The target was a winged helix-turn-helix transcriptional regulator from Bacillota.

Target sequence: MQCKVINSLYHTINSIKLRQKEPKILQGITTLNQSDIEFIDVLNLNPHQNATALAKLLNISRGAVSQSLGRLEKLGIIERVPVKGNLKEKIIQLTDLGKEIKKEKDLQHQQANQQMCSFLRGLKTNQLEAIMMFLDKVHTLDISRFDCLEHHCAIEEKGEQHA

Starting binder sequence: MKWKKLEFDLDYTDSNGKRHRLRVRAIAVKNPDGSYTIMFLFATPEDGNLFELSPDLIKAIKEEALKILNQ

Folding the sequences together gives this model.
């Protein structure tokens, strides 16, 4: 059991690292990266902003914003709209396609959240406490790798007695 | 820009021989030449468990979506 727990932890960590290297989400968009999704979220929450305002909201350079907006405009996800009476100022907004992508992303996120919340609500308090204690131990030990072989794990059980 | 939503079921056998039934939601954008680009894919396994999208699975999903669009 103990080795199964440790092996499951490292399998999970490796799976998460792989997903982060490929910006594709677990069951998600193949033509949009994580940065694109973040832009869509910010635009949905902050309508009627120009590129300078978006750079501040995203805490990135104006050049990085310009690159991302250019990509999203080419994909038909955003549009640049002049302010009436001031053709020098353009606001950035989601197109109908951009709004639909946001809606589908939110549905996916909501479904995953509901499944996790339902699982956690089904656990007893002592089970939740045991999970929290395990995760805290992993965090506190500051290990990059922990090998758990059957005979090796029996020897290493003394190490887990050191809090 | 012209785009369509798709929703369909896909039966997929992975490299380990395990069979999966997936409900797919996709957004397809029509290119100027009349072809389609699949921009958004969301696949839910029938059993609701987490499911990693492999390159082979993504290719299978895109092929089925394009088949539906070209009917």
């Amino acid at each position: 059991m103990q080795c199964k727990v440790i092996n499951s932890l490292y399998h999970t960590i490796n799976s998460i690292k792989l997903r982060q290297k490929e910006p594709k989400i677990l069951q998600g968009i193949t033509t949009l990266n994580q940065s694109d999704i973040e832009f869509i979220d910010v635009l949905n929450l902050n309508p009627h902003q120009n590129a300078t305002a978006l750079a501040k909201l995203l805490n990135i350079s104006r050049g990085a914003v310009s690159q991302s907006l250019g990509r999203l405009e080419k994909l038909g996800i955003i549009e640049r709209v002049p302010v009436k009476g001031n053709l020098k100022e353009k606001i950035i907004q989601l197109t109908d396609l951009g709004k639909e992508i946001k809606k589908e992303k939110d549905l996916q996120h909501q479904q995953a959240n509901q499944q996790m919340c339902s699982f956690l609500r089904g656990l007893k308090t002592n089970q939740l406490e045991a999970i929290m204690m395990f995760l805290d131990k992993v965090h506190t030990l500051d290990i990059s790798r922990f090998d758990c072989l059957e005979h090796h794990c029996a020897i290493e059980e003394k190490g887990e007695q050191h809090a | 820009m012209k785009w369509k939503k798709l929703e369909f079921d896909l039966d997929y056998t992975d490299s380990n021989g395990k069979r999966h039934r997936l409900r797919v939601r996709a957004i397809a954008v029509k290119n100027p030449d009349g072809s389609y680009t699949i921009m958004f894919l969301f696949a839910t396994p029938e059993d609701g468990n987490l499911f990693e999208l492999s390159p082979d699975l993504i290719k299978a999903i895109k092929e089925e979506a394009l088949k539906i669009l070209n009917q």

Every structure and binding outcome described here was computed, and none was measured.

## Mutant 1: K5→L, R25→E, F42→L

According to the prediction, K5→L, R25→E and F42→L together made the binder far worse at holding the target, with no reliable pose. Binder K5 had formed salt bridges with the target's helical E100 and E104, R25 had paired with E104, and F42 had rested against target Q27 and Q108. Removing one positive charge and reversing another beside these glutamates was a plausible cause, though no swap was isolated.

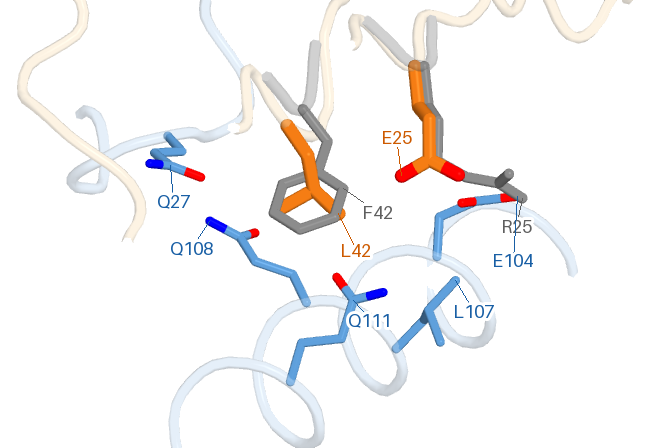
F42→L and R25→E overlaid on the earlier pose near target Q27, E104 and Q108, with old side chains gray, new ones orange and target residues blue. These views use one predicted model apiece and draw its polar contacts as dashes; the discussion ignores those that don't recur across predictions.

## Mutant 2: F40→R

Swapping in F40→R left a far weaker predicted binder, again without a dependable placement. F40, on the binder's third strand, had packed against target E104. Arginine might seem a natural partner for glutamate, but this spot may have needed a nonpolar surface instead.

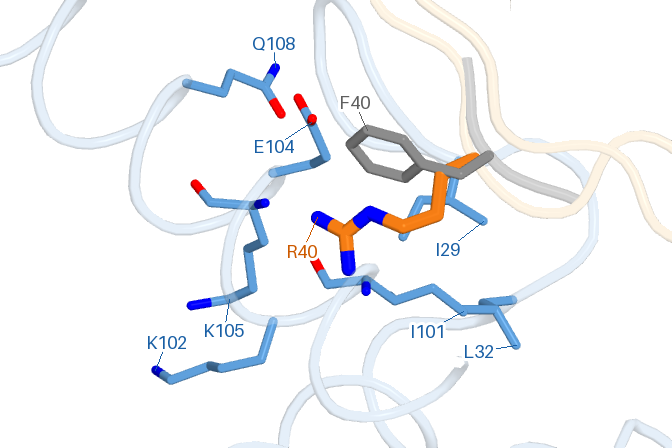
F40→R overlaid on the earlier pose near target I101, E104 and K105.

## Mutant 3: W3→I, F42→Y

The mutant with W3→I and F42→Y was predicted to bind less strongly. On the first strand, I3 still touched target D96, L97 and E100, as tryptophan had, though with a smaller side chain. Y42 kept target Q108 but lost Q27, and binder G48 lost its hydrogen bond to target Q115. Either swap could have been responsible.

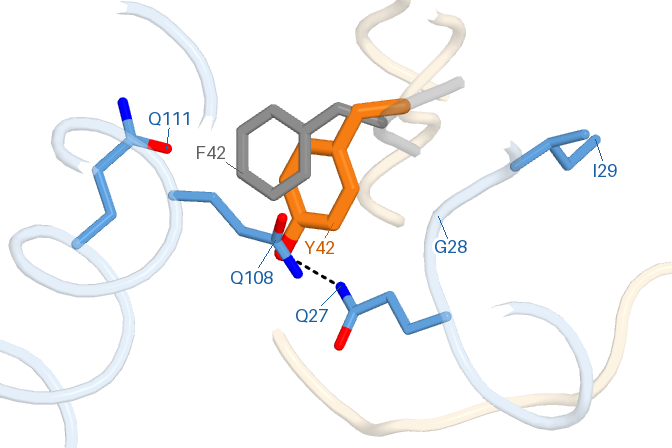
F42→Y near target Q27, Q108 and Q111.

## Mutant 4: F51→W

With F51→W, predicted affinity stayed about where it was. This binder loop residue had only grazed target L26 and Q27, and the larger ring merely brushed L26.

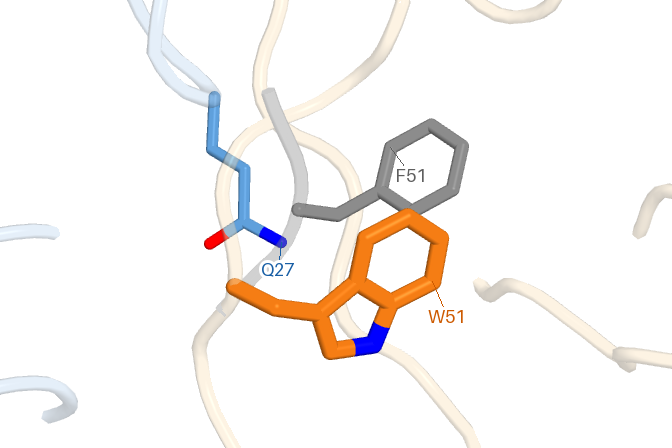
F51→W near target Q27.

## Mutant 5: G48→T

In the model, G48→T made the binder no better or worse at holding the target. The pose shifted, this loop position lost its backbone hydrogen bond to target Q115, and binder E52 left target L26. Apparently both contacts were dispensable.

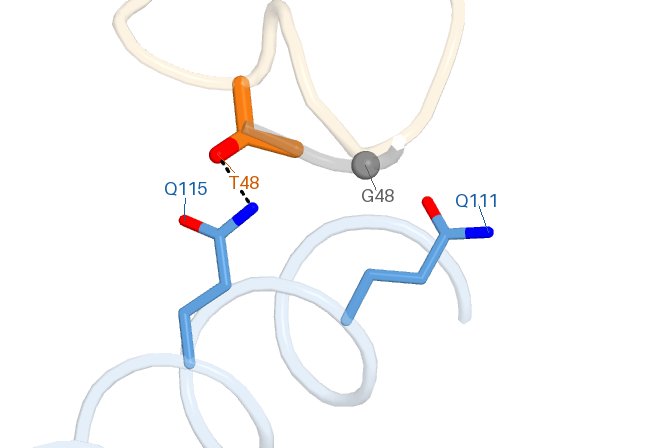
G48→T near target Q111 and Q115, with the old binder overlaid on the new pose.

## Mutant 6: F42→Y

Given F42→Y alone, the binder was expected to bind much like the starting design. Tyrosine kept target Q108 and traded packing on Q27 for a hydrogen bond to Q111. This tolerance suggested that W3→I had caused the setback in mutant 3.

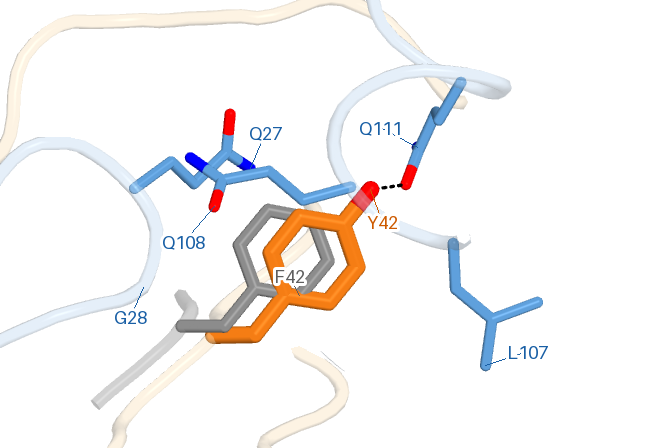
F42→Y beside target Q27, Q108 and Q111.

## Mutant 7: K5→Y, F42→Y

The K5→Y, F42→Y mutant was expected to bind less strongly, and its pose was uncertain. Since F42→Y alone had been neutral, suspicion fell on K5→Y. Uncharged tyrosine could not replace the lysine's salt bridges to target E100 and E104.

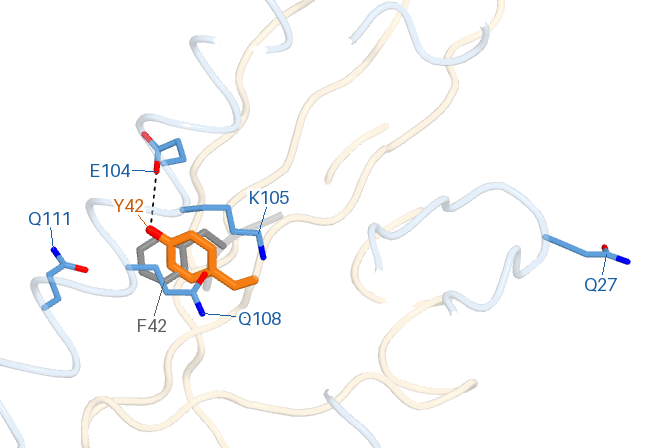
F42→Y near target Q27, E104 and Q108.

## Mutant 8: F42→S

With F42→S, computed affinity rose, and this became the working design. Phenylalanine had packed on target Q27 and Q108, whereas serine only skimmed Q108. But the pose shifted: binder I38 now formed a backbone-to-backbone hydrogen bond with target G28 and packed on I29, while binder R25 gave up its salt bridge. Removing the ring may have let the third strand settle against the target's loop.

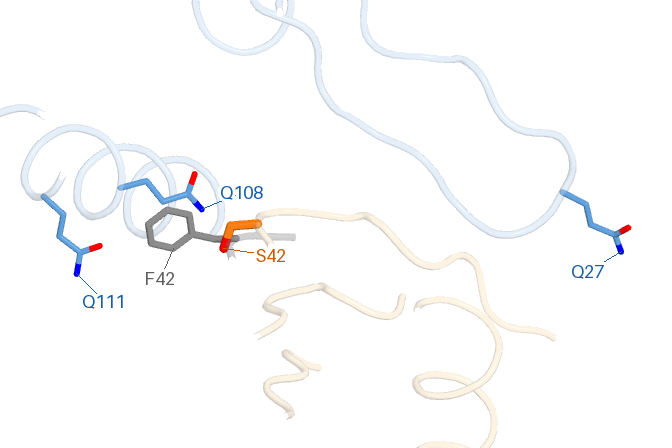
F42→S near target Q27, Q108 and Q111.

## Mutant 9: Y36→H, I58→L

By the prediction, Y36→H with I58→L made the binder better at holding the target, and both joined the working design. Position 36 only grazed target G28, before and after. On the binder's helix, I58 had packed on target I29, while L58 also reached K24, L26 and T31. Binder K62 gained contact with target G28 too. Leucine's shape seemed to suit this loop, although the swaps were not tested separately.

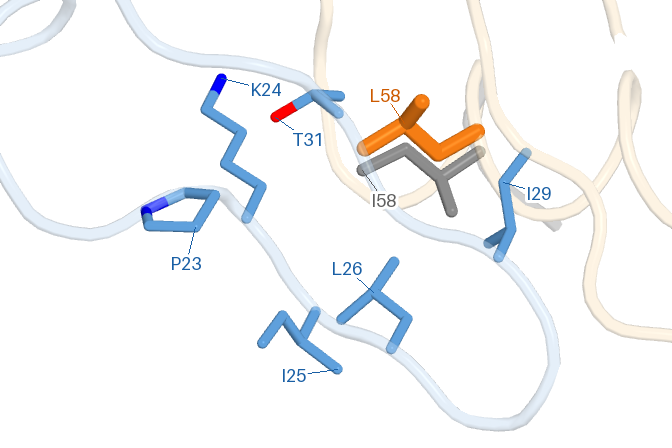
I58→L among target K24, L26, I29 and T31.

## Mutant 10: K5→R, L58→V

Swapping in K5→R and L58→V produced a weaker binder in the model. Arginine preserved the salt bridges to target E100 and E104, though not the packing on E104. The shorter valine kept target L26 and I29 but lost K24 and T31. Reduced reach at position 58 was a reasonable explanation, without excluding a cost from arginine.

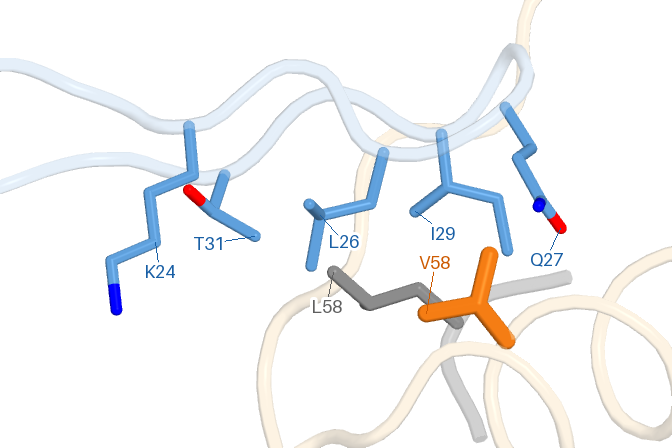
L58→V near target K24, L26, I29 and T31.

## Mutant 11: M39→D

The M39→D mutant was predicted to bind far less strongly, and no trustworthy pose emerged. From the third strand, methionine had nestled against target T30, L32, L75, I77 and I101. Burying a short, charged aspartate in that largely hydrophobic patch would presumably be costly.

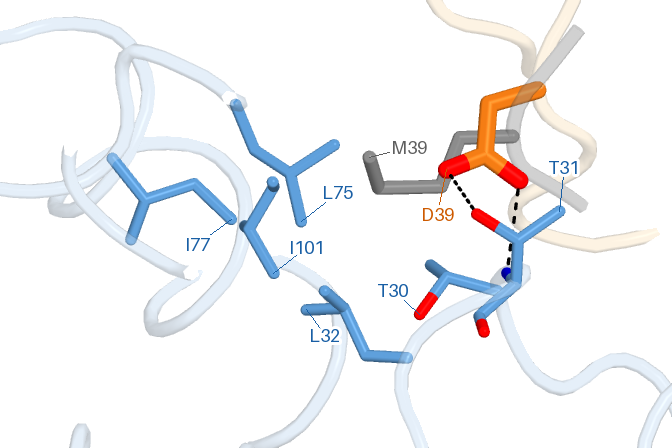
M39→D near target L32, L75, I77 and I101.

## Mutant 12: I38→T, K62→S

With I38→T and K62→S, modelled affinity hardly moved, so neither was kept. T38 retained the backbone hydrogen bonds to target G28 and T30 and the packing on I29. On the helix, S62 still hydrogen-bonded to the backbone of target Q27 and touched I29, but lost G28. Preserving the hydrogen bonds may have made these smaller side chains acceptable.

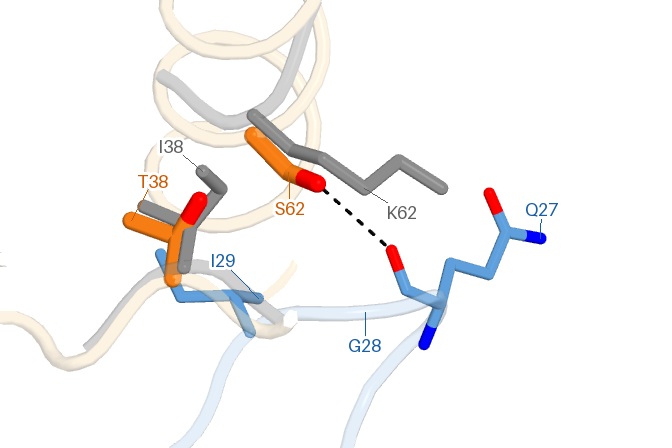
I38→T and K62→S beside target Q27, G28 and I29.

## Mutant 13: H36→Y, M39→A, F40→G

The calculation indicated that H36→Y, M39→A and F40→G made the binder far worse at holding the target. The pose shifted, and Y36 formed backbone hydrogen bonds with target G28 and I29. However, A39 lost target T30, L75 and I77, while G40 exchanged its backbone pairing with T30 and packing on T31 for a hydrogen bond to Q108. Stripping neighboring hydrophobic side chains, and putting flexible glycine in a strand, plausibly outweighed the new bonds.

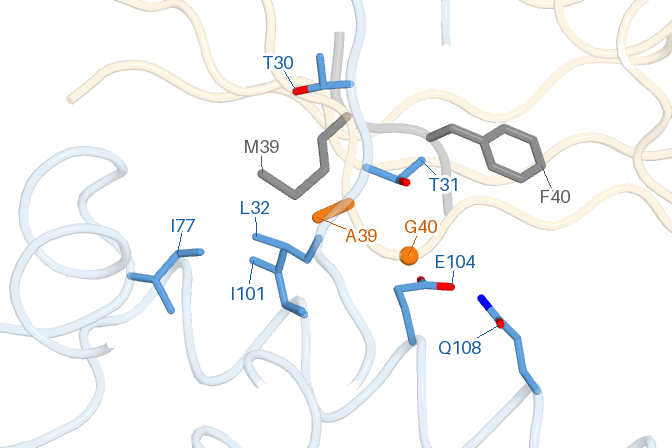
M39→A and F40→G near target T30, T31, I77 and I101.

## Mutant 14: M39→L, P55→E, K59→I

With M39→L, P55→E and K59→I swapped in, the binder ended up stronger by prediction and became the working design. L39 stayed hydrophobic but touched target T30, I77 and I101 only lightly. On the helix, E55 packed on target L26, which proline had just grazed, and I59 brushed L26 where lysine had made no lasting contact. Better coverage of L26 may have helped, but the contacts did not clearly explain the gain.

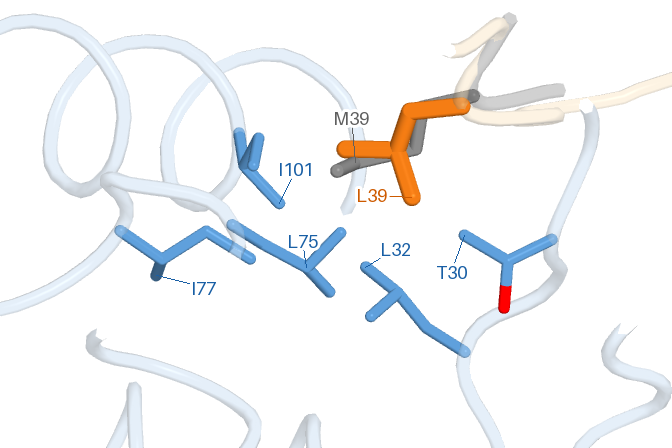
M39→L near target T30, I77 and I101.

## Mutant 15: L41→A, L66→V

The mutant carrying L41→A and L66→V was computed to bind less strongly. L41, on the third strand, had packed on target E104 and made a backbone hydrogen bond to K105, whereas alanine only grazed Q108. Binder F40 also lost its hold on target T30 and T31. Position 66 had no stable target contact either way, which made L41→A the likelier cause.

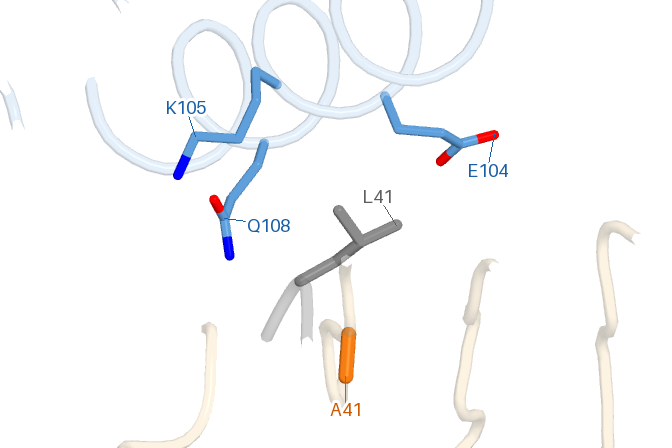
L41→A near target E104, K105 and Q108.

## Mutant 16: V29→W, I38→L

With V29→W and I38→L, predicted affinity fell. On the binder's second strand, tryptophan packed on target L97, where valine had lightly touched L75 and L97. L38 kept isoleucine's backbone bonds and its packing on target I29. These contacts did not account for the decline.

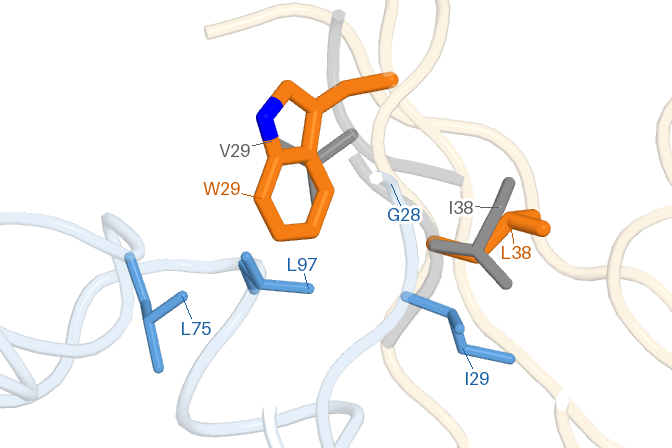
V29→W and I38→L near target G28, I29, L75 and L97.

## Mutant 17: K67→R

According to the model, K67→R left the binder about equally good at holding the target. This helix position made no persistent target contact with either side chain, and its charge was unchanged.

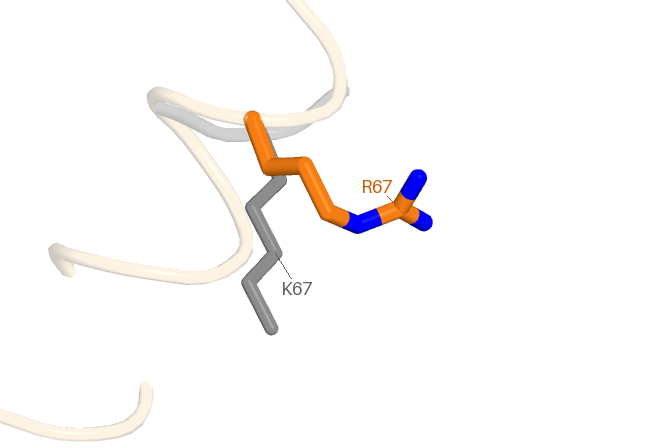
K67→R, with no target residue close enough to be drawn.

## Mutant 18: K5→R, L58→V

Swapping K5→R and L58→V into the newer working design again gave a weaker predicted binder. R5 kept its salt bridges, while V58 lost target K24 and T31. Binder E55 and K62 also lost their packing on target L26 and G28, respectively, consistent with the helix sitting less snugly on the loop.

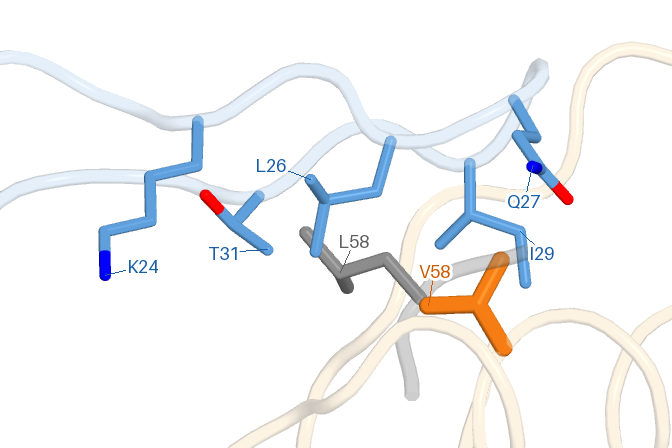
L58→V beside target K24, L26, I29 and T31.

## Mutant 19: K5→S, T37→A, E55→R

The K5→S, T37→A, E55→R mutant was predicted to bind less strongly. Serine lost the salt bridges to target E100 and E104. On the third strand, A37 gave up faint contacts with target T30 and L75, while R55 still packed on L26. The missing charge at position 5 fitted the earlier results, though it was not isolated here.

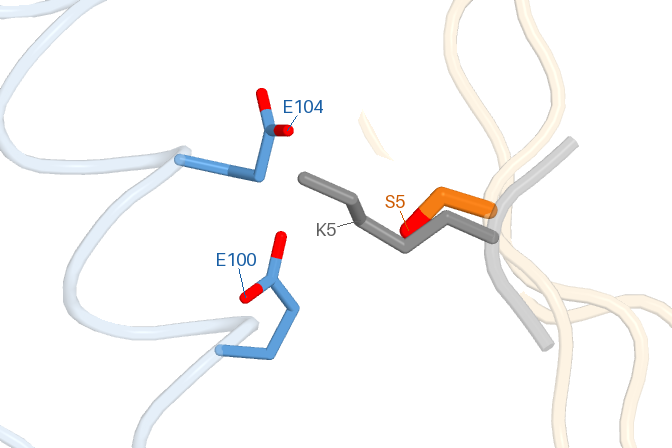
K5→S near target E100 and E104.

## What the predictions favored

The best design was mutant 14, predicted to bind far better than the start, with a confidently modelled interface. It carried Y36→H, M39→L, F42→S, P55→E, I58→L and K59→I.

Final binder sequence: MKWKKLEFDLDYTDSNGKRHRLRVRAIAVKNPDGSHTILFLSATPEDGNLFELSEDLLIAIKEEALKILNQ

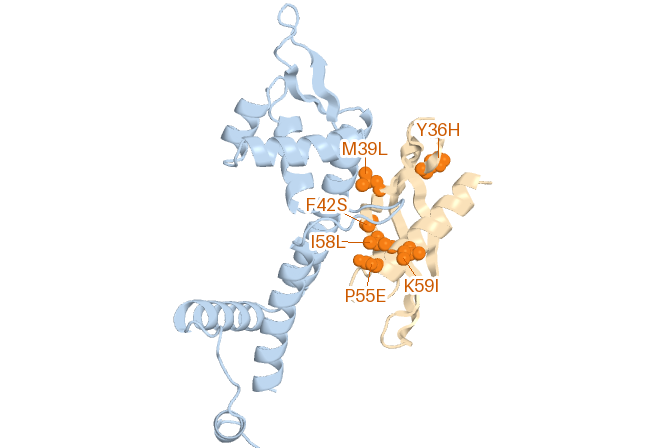
The final complex, with the target pale blue, the binder pale orange and side chains that differ from the start as orange spheres.

The predictions favored a binder that gripped both the target's K24–T31 loop and its helix around L97–Q108. Along the loop, binder I38 and F40 paired backbones with target G28 and T30. From the binder's helix, L58 spanned target K24, L26, I29 and T31, supported by E55, I61 and K62. Against the target helix, the preferred arrangement put hydrophobic W3 and I27 on L97, L41 on E104, and positively charged K5 beside E100 and E104.

The models also favored hydrophobic residues at binder positions 39 and 40, and a small serine over an aromatic ring at 42. They argued against aspartate at 39 or arginine at 40 and, less directly, against removing the charge at 5 or shrinking the side chains at 3, 41 and 58.